Scientist: How does a nanobody grip helices whose nonpolar patches lie among so many charged side chains? That is the problem posed by this bacterial RsbT co-antagonist protein RsbRD N-terminal domain-containing protein.

The target sequence is: MRADTFAKLVTLETLVDAEIGHFLEQRAPGMDRFREGIVTRVSDLVDQIDALDAVAAARVYDAIVDFLAELPEDDAGIVEATLRFKRAVDRVVARGMEARDLAQASTWATVLDELLEELADEYHAAVRPGGEVRPREYLRAQFLLERAREAAERILWAADAGAEQEAELRDEMDRLLFAVRSRRLKPTEVDFLIRAPQRLARRWRPSTLSRIGGFVIGQLLRRRSAPRQEPRNP

The starting nanobody, numbered sequentially rather than by an antibody scheme, is: ELQLVESGGGLVQAGGSLTVSCAASGRTSSIGYMGWSRQAPGKERELVAVILNFGTTAYADTVKGRFTISRDNAKNTLYLQMNSLKPEDTAMYYCAALTFFFSEFDYWGQGTQVTVSG

Backbone model:
């Protein structure tokens, strides 16, 4: 399983968590509308996963169908069904990824980037012109941001980052957290704040040159006889 | 590793109140959900209360209106305030935490006994 498939699975699970949190607080308009809302929220992610890994997409789709079919009426039962769904997603991951892949800083840098892109979309949907805040979209943004902060901590632990790099990434994530919690910033201002942790984390992601393989790096080496700099290893 | 340690169990009269606590230590940044489950002798473990991210709570129907779950993030401590206790509430109470990423886990404490007499 590729890191970008994993990042989309994390994002999908995060959106389901937020929808459950919203439904437990607010039962209107009812269970059937809640089921529809889950499907609507995750369908684009399932399609994106299918484009990358059709087997993972089929398995997560089956987990969603089972989850929605088994939802009970009581709050504790809803939470227990959610926990079964999360374990089903974990099994999809465990079939496609090894412990060493999940220990890579590059894996978590990919997760952070995906969560921050989805956070941008949800904050745009949540904060309307004139300052109205849509609570359902805003709750999804908050869940995505918390998972993004955890992904950032996993980057720093996996990379064994120095104190300066740790402070930089944590400070930008804290700045973003404060901005999102304030609800006062325009979506475009939050987009700007998202770019800083994305830039900082890029050092651990595969570059476009690395993803093309050796071709572009080989061309750069053929044009120069002396080292100029490095891409740092992720 | 994440470690969970319960405390505050004891003997209480029917209609009384009791607060149990759960201290989390170790890798606390990975915690997603926290909650309380209970197991009476000869019965299966049942979820009593859970607190989700951002403070959303859910309760078993048998304890709604009597029990309150809360979390102090600064102390990494989970609380269960139990009011209007009944003999049916007699059980071992377990603190539980779910981490977000990977294959599990339900992390569990060793439990604290609550006994309701009368």
């Amino acid at each position: 399983m590729r890191a970008d498939t994993f990042a989309k699975l994390v994002t999908l699970e995060t959106l389901v968590d937020a929808e459950i949190g919203h439904f437990l607080e607010q039962r209107a308009p009812g269970m059937d509308r809640f089921r529809e809302g889950i499907v609507t929220r995750v369908s684009d992610l399932v399609d994106q996963i299918d484009a990358l890994d059709a087997v993972a997409a089929a398995r997560v789709y089956d987990a969603i169908v089972d989850f929605l079919a088994e939802l009970p009426e009581d709050d504790a039962g809803i939470v227990e069904a959610t926990l079964r769904f999360k374990r089903a997603v974990d099994r999809v991951v465990a079939r496609g990824m090894e412990a060493r892949d999940l220990a890579q800083a590059s894996t978590w840098a990919t997760v952070l980037d995906e969560l921050l892109e989805e956070l941008a979309d949800e904050y745009h949907a949540a904060v309307r012109p004139g300052g109205e805040v849509r609570p359902r979209e805003y709750l999804r943004a908050q869940f995505l941001l918390e998972r993004a902060r955890e992904a950032a901590e996993r980057i720093l632990w996996a990379a064994d980052a120095g104190a300066e790099q740790e402070a930089e990434l944590r400070d930008e994530m804290d700045r973003l957290l404060f901005a999102v919690r304030s609800r006062r910033l325009k979506p475009t201002e939050v987009d700007f704040l998202i770019r800083a942790p994305q830039r900082l984390a890029r050092r651990w992601r595969p570059s476009t040159l690395s993803r093309i393989g050796g071709f572009v790096i080989g061309q750069l080496l053929r044009r120069r006889s002396a080292p100029r700099q490095e891409p740092r290893n992720p | 590793e994440l470690q969970l340690v319960e405390s505050g169990g004891g003997l209480v009269q029917a209609g009384g109140s009791l607060t149990v606590s759960c201290a989390a230590s170790g890798r606390t940044s990975s915690i997603g959900y926290m909650g309380w489950s209970r197991q009476a002798p000869g019965k299966e473990r049942e979820l009593v209360a859970v607190i989700l991210n951002f403070g959303t709570t859910a309760y078993a129907d048998t304890v709604k209106g009597r029990f309150t779950i809360s979390r102090d993030n600064a102390k990494n401590t989970l609380y269960l305030q139990m009011n209007s206790l009944k003999p049916e509430d007699t059980a071992m109470y377990y603190c539980a935490a779910l981490t977000f990423f990977f294959s599990e886990f339900d992390y569990w404490g060793q439990g604290t006994q609550v006994t309701v007499s009368g």

Colleague: It has to cover those patches without burying charges that lack partners. Every structure and outcome here is computed, not measured.

Scientist: What does S29M do in the binder's CDR1?

Colleague: Predicted affinity is about unchanged. Serine only grazes target E150, whereas methionine reaches target W157. Meanwhile, binder F54 loses contact with target E146, so gain and loss may cancel. The starting sequence remains the working design.

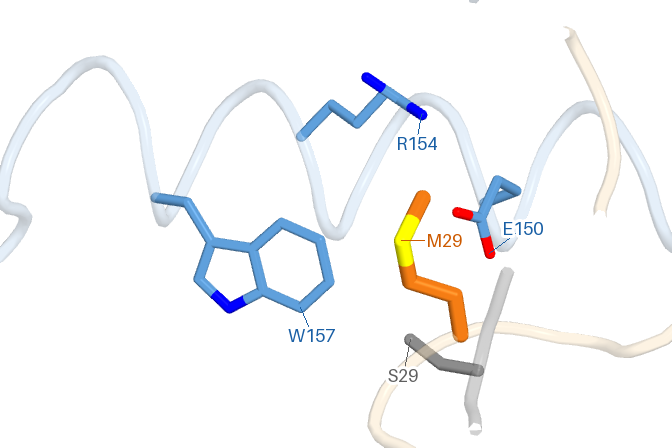
S29M, with the old side chain gray, the new one orange, and target E150, R154 and W157 blue. The close-ups each come from a single predicted structure, whose polar contacts are dashed; some don't hold up in repeat predictions, and the text doesn't count them.

Scientist: And F100Y, in CDR3?

Colleague: It is computed to be neutral. Phenylalanine rests against target R147, and tyrosine adds target E146 and E150. However, binder N53 loses its hydrogen bond and packing with E146, perhaps offsetting the broader contact. F100 stays.

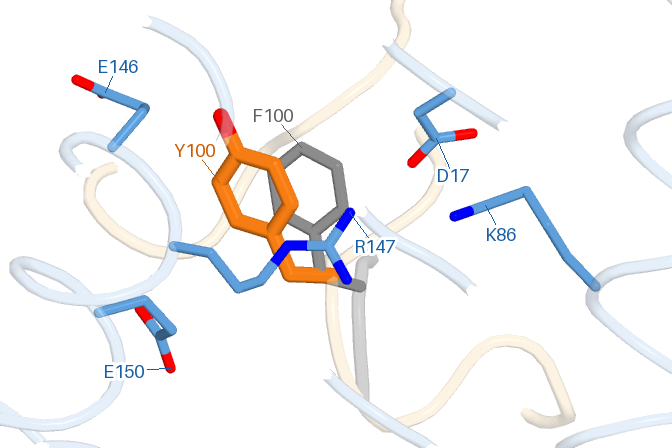
F100Y beside target E146, R147 and E150.

Scientist: What about F100S at the same position?

Colleague: Again, predicted affinity holds level. Serine still touches target R147, hydrogen bonds to it through the backbone, and also bonds to target E150. Binder S103 gains a backbone hydrogen bond to target D90, while binder N53 and L98 lose some packing. The ring seems replaceable by polar contacts, but the mutation isn't kept.

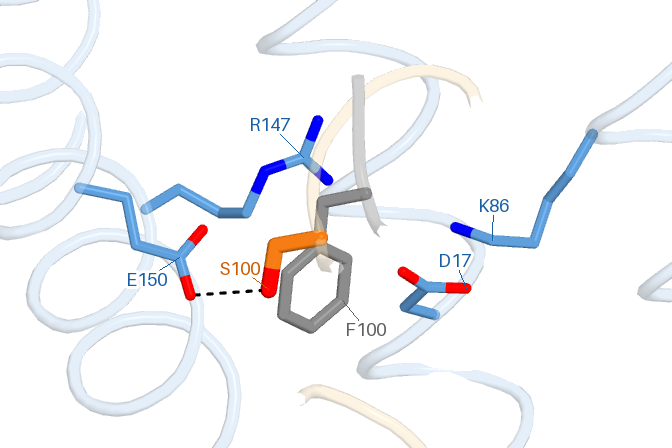
F100S with target D17, K86, R147 and E150.

Scientist: How does A58L fare in CDR2?

Colleague: It is computed to be strongly unfavorable. Alanine fits against target L24 and D75, and leucine may be too bulky for that space. This variant yields no reliable binding arrangement, so crowding is only an inference. The working design keeps alanine.

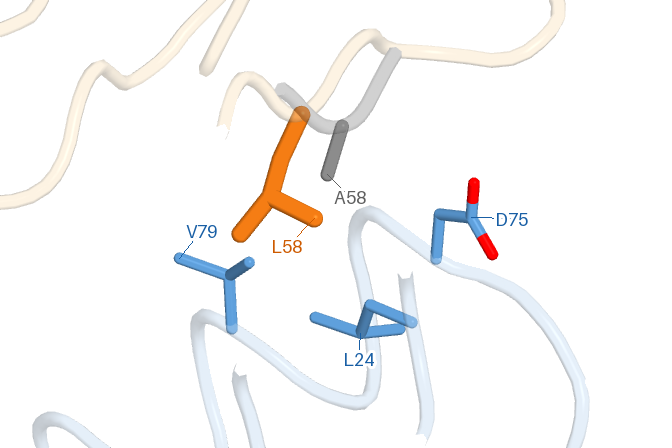
A58L near target L24, D75 and V79.

Scientist: What happens with T56I, also in CDR2?

Colleague: Predicted affinity increases greatly. Threonine lies against target G21 and L24 and hydrogen bonds to E25. Isoleucine gives up that bond but touches all three and extends to target L139 and F143. It retains threonine's branching near the backbone while replacing the hydroxyl with hydrocarbon, which probably suits this largely nonpolar patch. This variant becomes the working design.

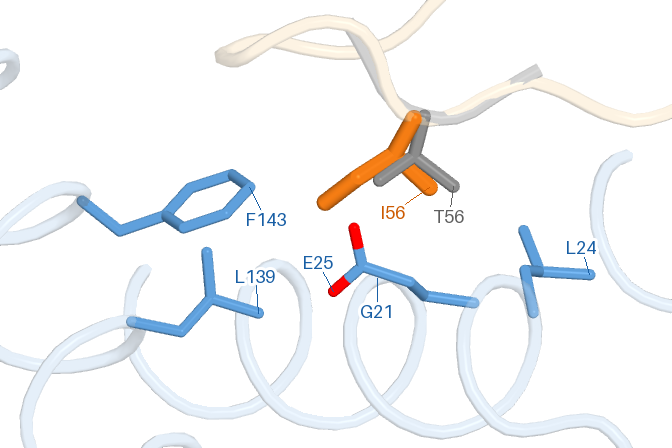
T56I among target G21, L24, E25, L139 and F143.

Scientist: And N53P, in the same loop?

Colleague: That is computed to be favorable. Asparagine contacts target F143 and E146, hydrogen bonding to the latter, while proline retains only F143. Lost contacts hardly explain a gain, but proline restricts the backbone and may hold the loop in a suitable shape. It is carried forward alongside T56I.

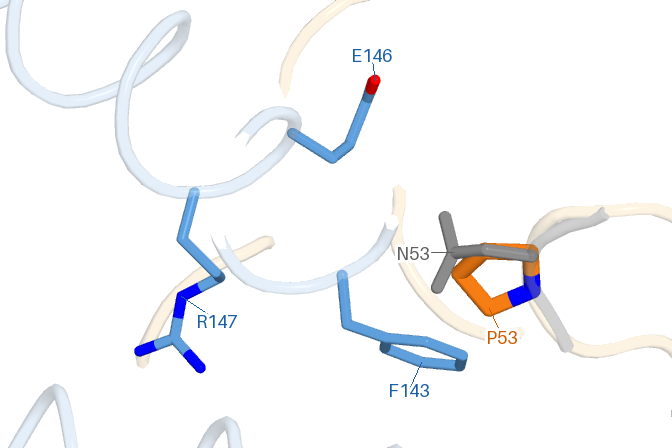
N53P beside target F143, E146 and R147.

Scientist: What does Y59R do at the end of CDR2?

Colleague: Predicted affinity hardly moves. Both residues merely brush target D75 and A76, so the new positive charge forms no salt bridge with the aspartate. Binder F100 picks up target E146, and binder F102 picks up target W108, without net benefit. Tyrosine stays.

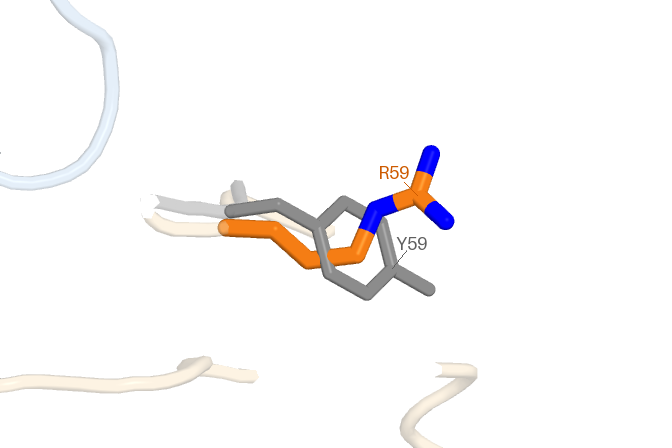
Y59R, with no target residue close enough to be drawn.

Scientist: How about F102P in CDR3?

Colleague: The computed effect is neutral. In the working design, phenylalanine lies against target F6, D90 and V93, whereas proline scarcely reaches D90. Binder F101 takes up F6 and D90 while leaving target W108 and R147, so the neighboring ring may compensate. The mutation is set aside.

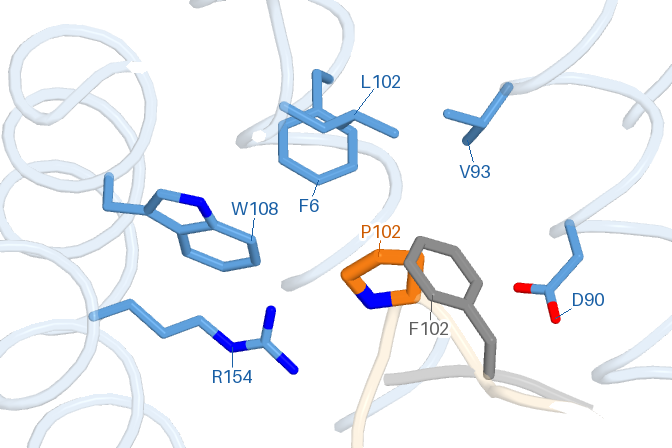
F102P with target residues including F6, D90, V93 and W108.

Scientist: Back in CDR2, what comes of P53M?

Colleague: Predicted affinity decreases. Methionine keeps proline's contact with target F143 and adds E146, and binder S103 gains a hydrogen bond to target E13. But binder I56 loses target L24 and E25, consistent with proline helping to position the loop. P53 is retained.

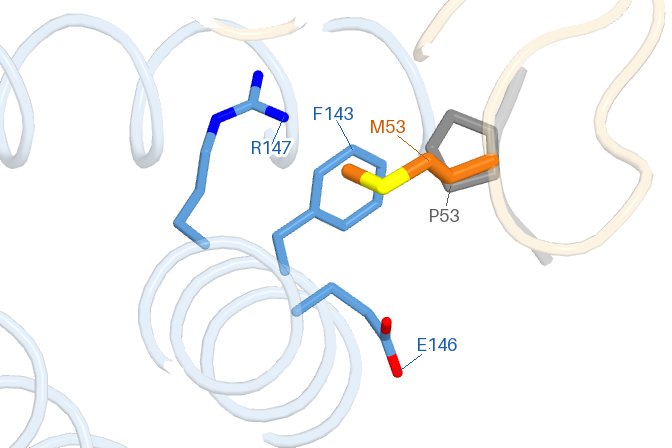
P53M near target F143, E146 and R147.

Scientist: And V50Y, at the start of CDR2?

Colleague: It leaves predicted affinity much the same. Valine and tyrosine both contact target V79, so the larger ring is accommodated without finding another partner. Elsewhere, binder F100 gains contact with target E146. The working design keeps valine.

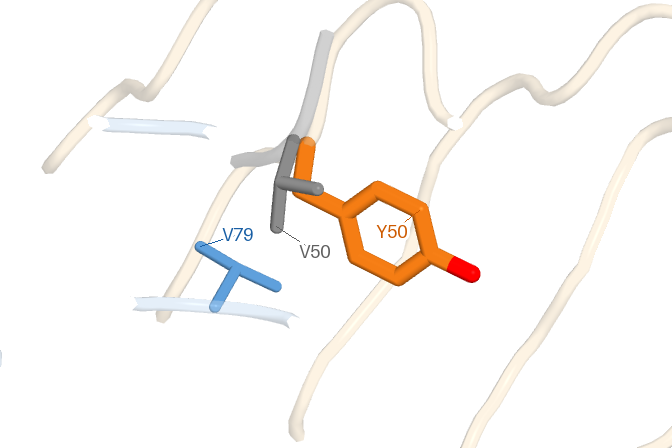
V50Y beside target V79.

Scientist: What does F54N do in that loop?

Colleague: It is computed to be unfavorable. Phenylalanine spreads across target Q142, F143 and E146, while asparagine reaches only F143. Binder I56 also loses target L24. A small polar amide probably cannot replace the ring's broad surface against this helix, and F54 stays.

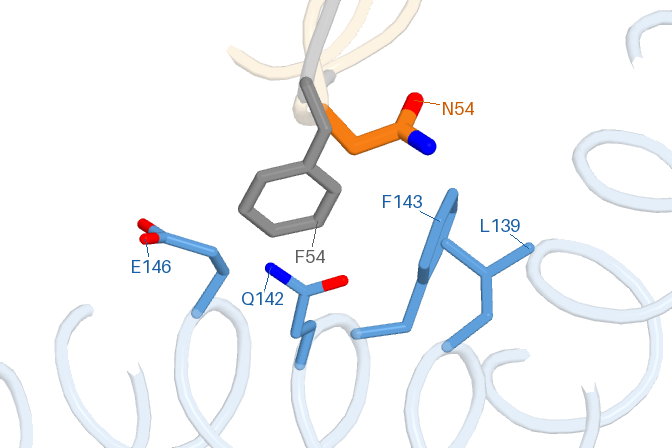
F54N with target L139, Q142, F143 and E146.

Scientist: What about the nearby mutation I56L?

Colleague: Predicted affinity decreases sharply. Leucine keeps target G21 and E25 but loses L24, L139 and F143, the hydrophobic partners of isoleucine. Binder K64 also approaches the like-charged target R27, while binder F100 gains packing with target E146 and a backbone hydrogen bond to target R147. Leucine has the same atoms as isoleucine but branches farther out, so shape appears to matter beyond hydrophobicity. Isoleucine remains.

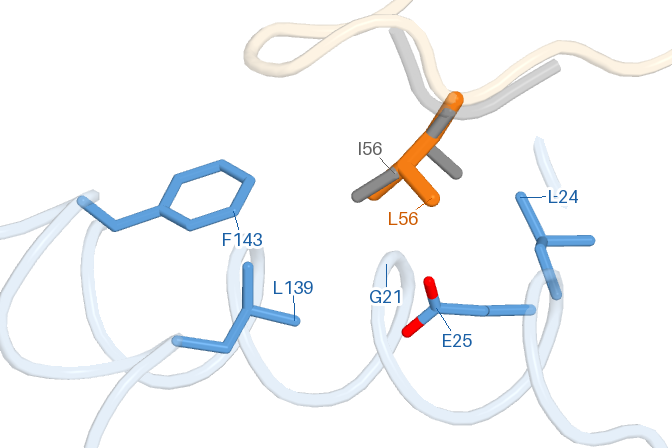
I56L among target G21, L24, E25, L139 and F143.

Scientist: How does F54W compare with the working design?

Colleague: It is computed to be highly unfavorable. Tryptophan keeps target Q142 and F143, hydrogen bonds to the Q142 backbone and reaches target L177 and R181, but loses E146. Again binder K64 nears target R27, and binder F100 gains a backbone hydrogen bond to target R147. These contacts don't readily explain so large a drop, though the bigger ring may seat the loop less well. Phenylalanine is kept.

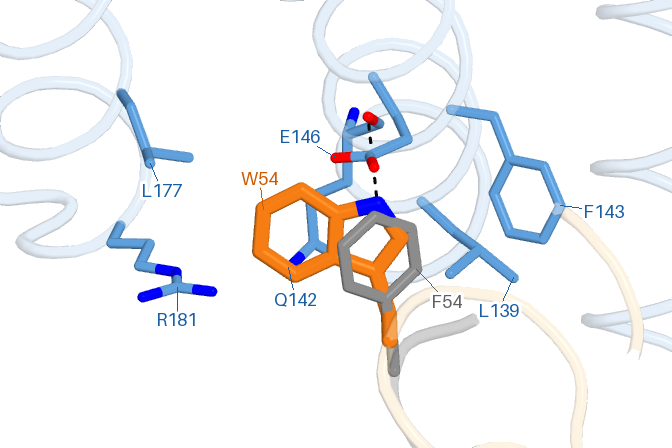
F54W with target Q142, F143, E146, L177 and R181.

Scientist: And F102S, in CDR3?

Colleague: Predicted affinity increases, and the mutation joins the working design. Serine gives up the ring's contacts with target F6, D90 and V93 and only skims target K86. Binder Y59 gains a backbone hydrogen bond to target D75, and binder F100 meets target E146. Against that, binder K64 nears target R27, and binder Y33, L47 and V50 lose target L83, E80 and V79, respectively. The cause is unclear. Since proline is neutral here, removing the ring seems insufficient by itself; serine's polarity or flexibility may help.

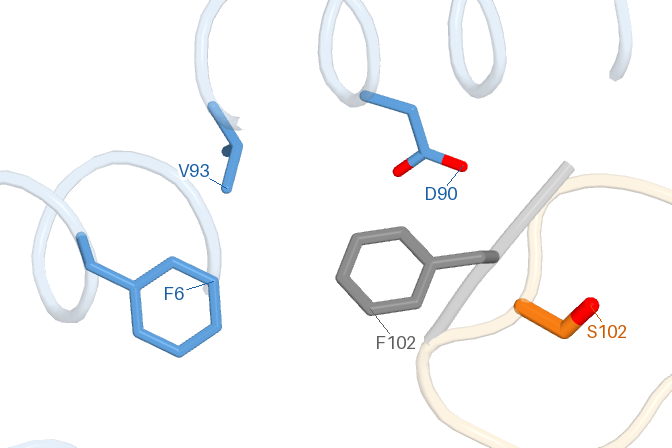
F102S near target F6, D90 and V93.

Scientist: Which design comes out best overall?

Colleague: The one carrying N53P+T56I+F102S, which has a confidently modelled interface and much higher predicted affinity than the start: ELQLVESGGGLVQAGGSLTVSCAASGRTSSIGYMGWSRQAPGKERELVAVILPFGITAYADTVKGRFTISRDNAKNTLYLQMNSLKPEDTAMYYCAALTFFSSEFDYWGQGTQVTVSG

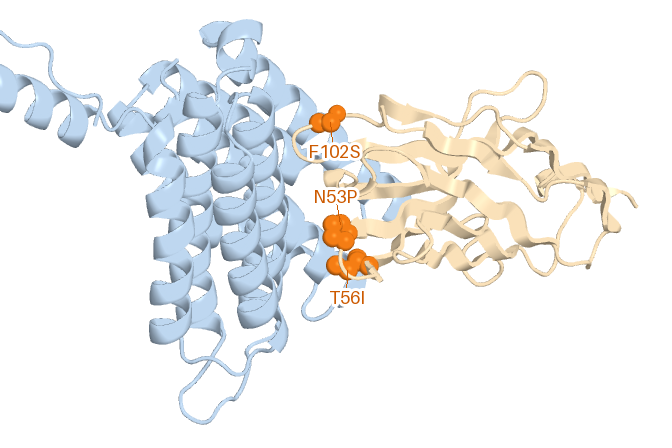
The final complex, with the target pale blue, the binder pale orange and the side chains of N53P+T56I+F102S as orange spheres.

Scientist: So what does this target want from a binder?

Colleague: The predictions favor a closely fitted CDR2: isoleucine at 56 bridging target L24, L139 and F143, proline at 53, phenylalanine at 54 along target Q142, F143 and E146, and a small alanine at 58.

Around that core, the final model pairs binder Y33 with target D17 by a hydrogen bond, and binder R27 and K64 with target E150 and D75 by salt bridges. Binder F101 covers a patch including target V10, W108 and R154, though no variant tests these four binder positions. Serine is favored at binder position 102, while 29, 50, 59 and 100 tolerate the replacements tried.

The predictions argue against leucine at 56 or 58, methionine at 53, and asparagine or tryptophan at 54. On this surface, side-chain shape appears to count for more than an extra contact or hydrogen bond.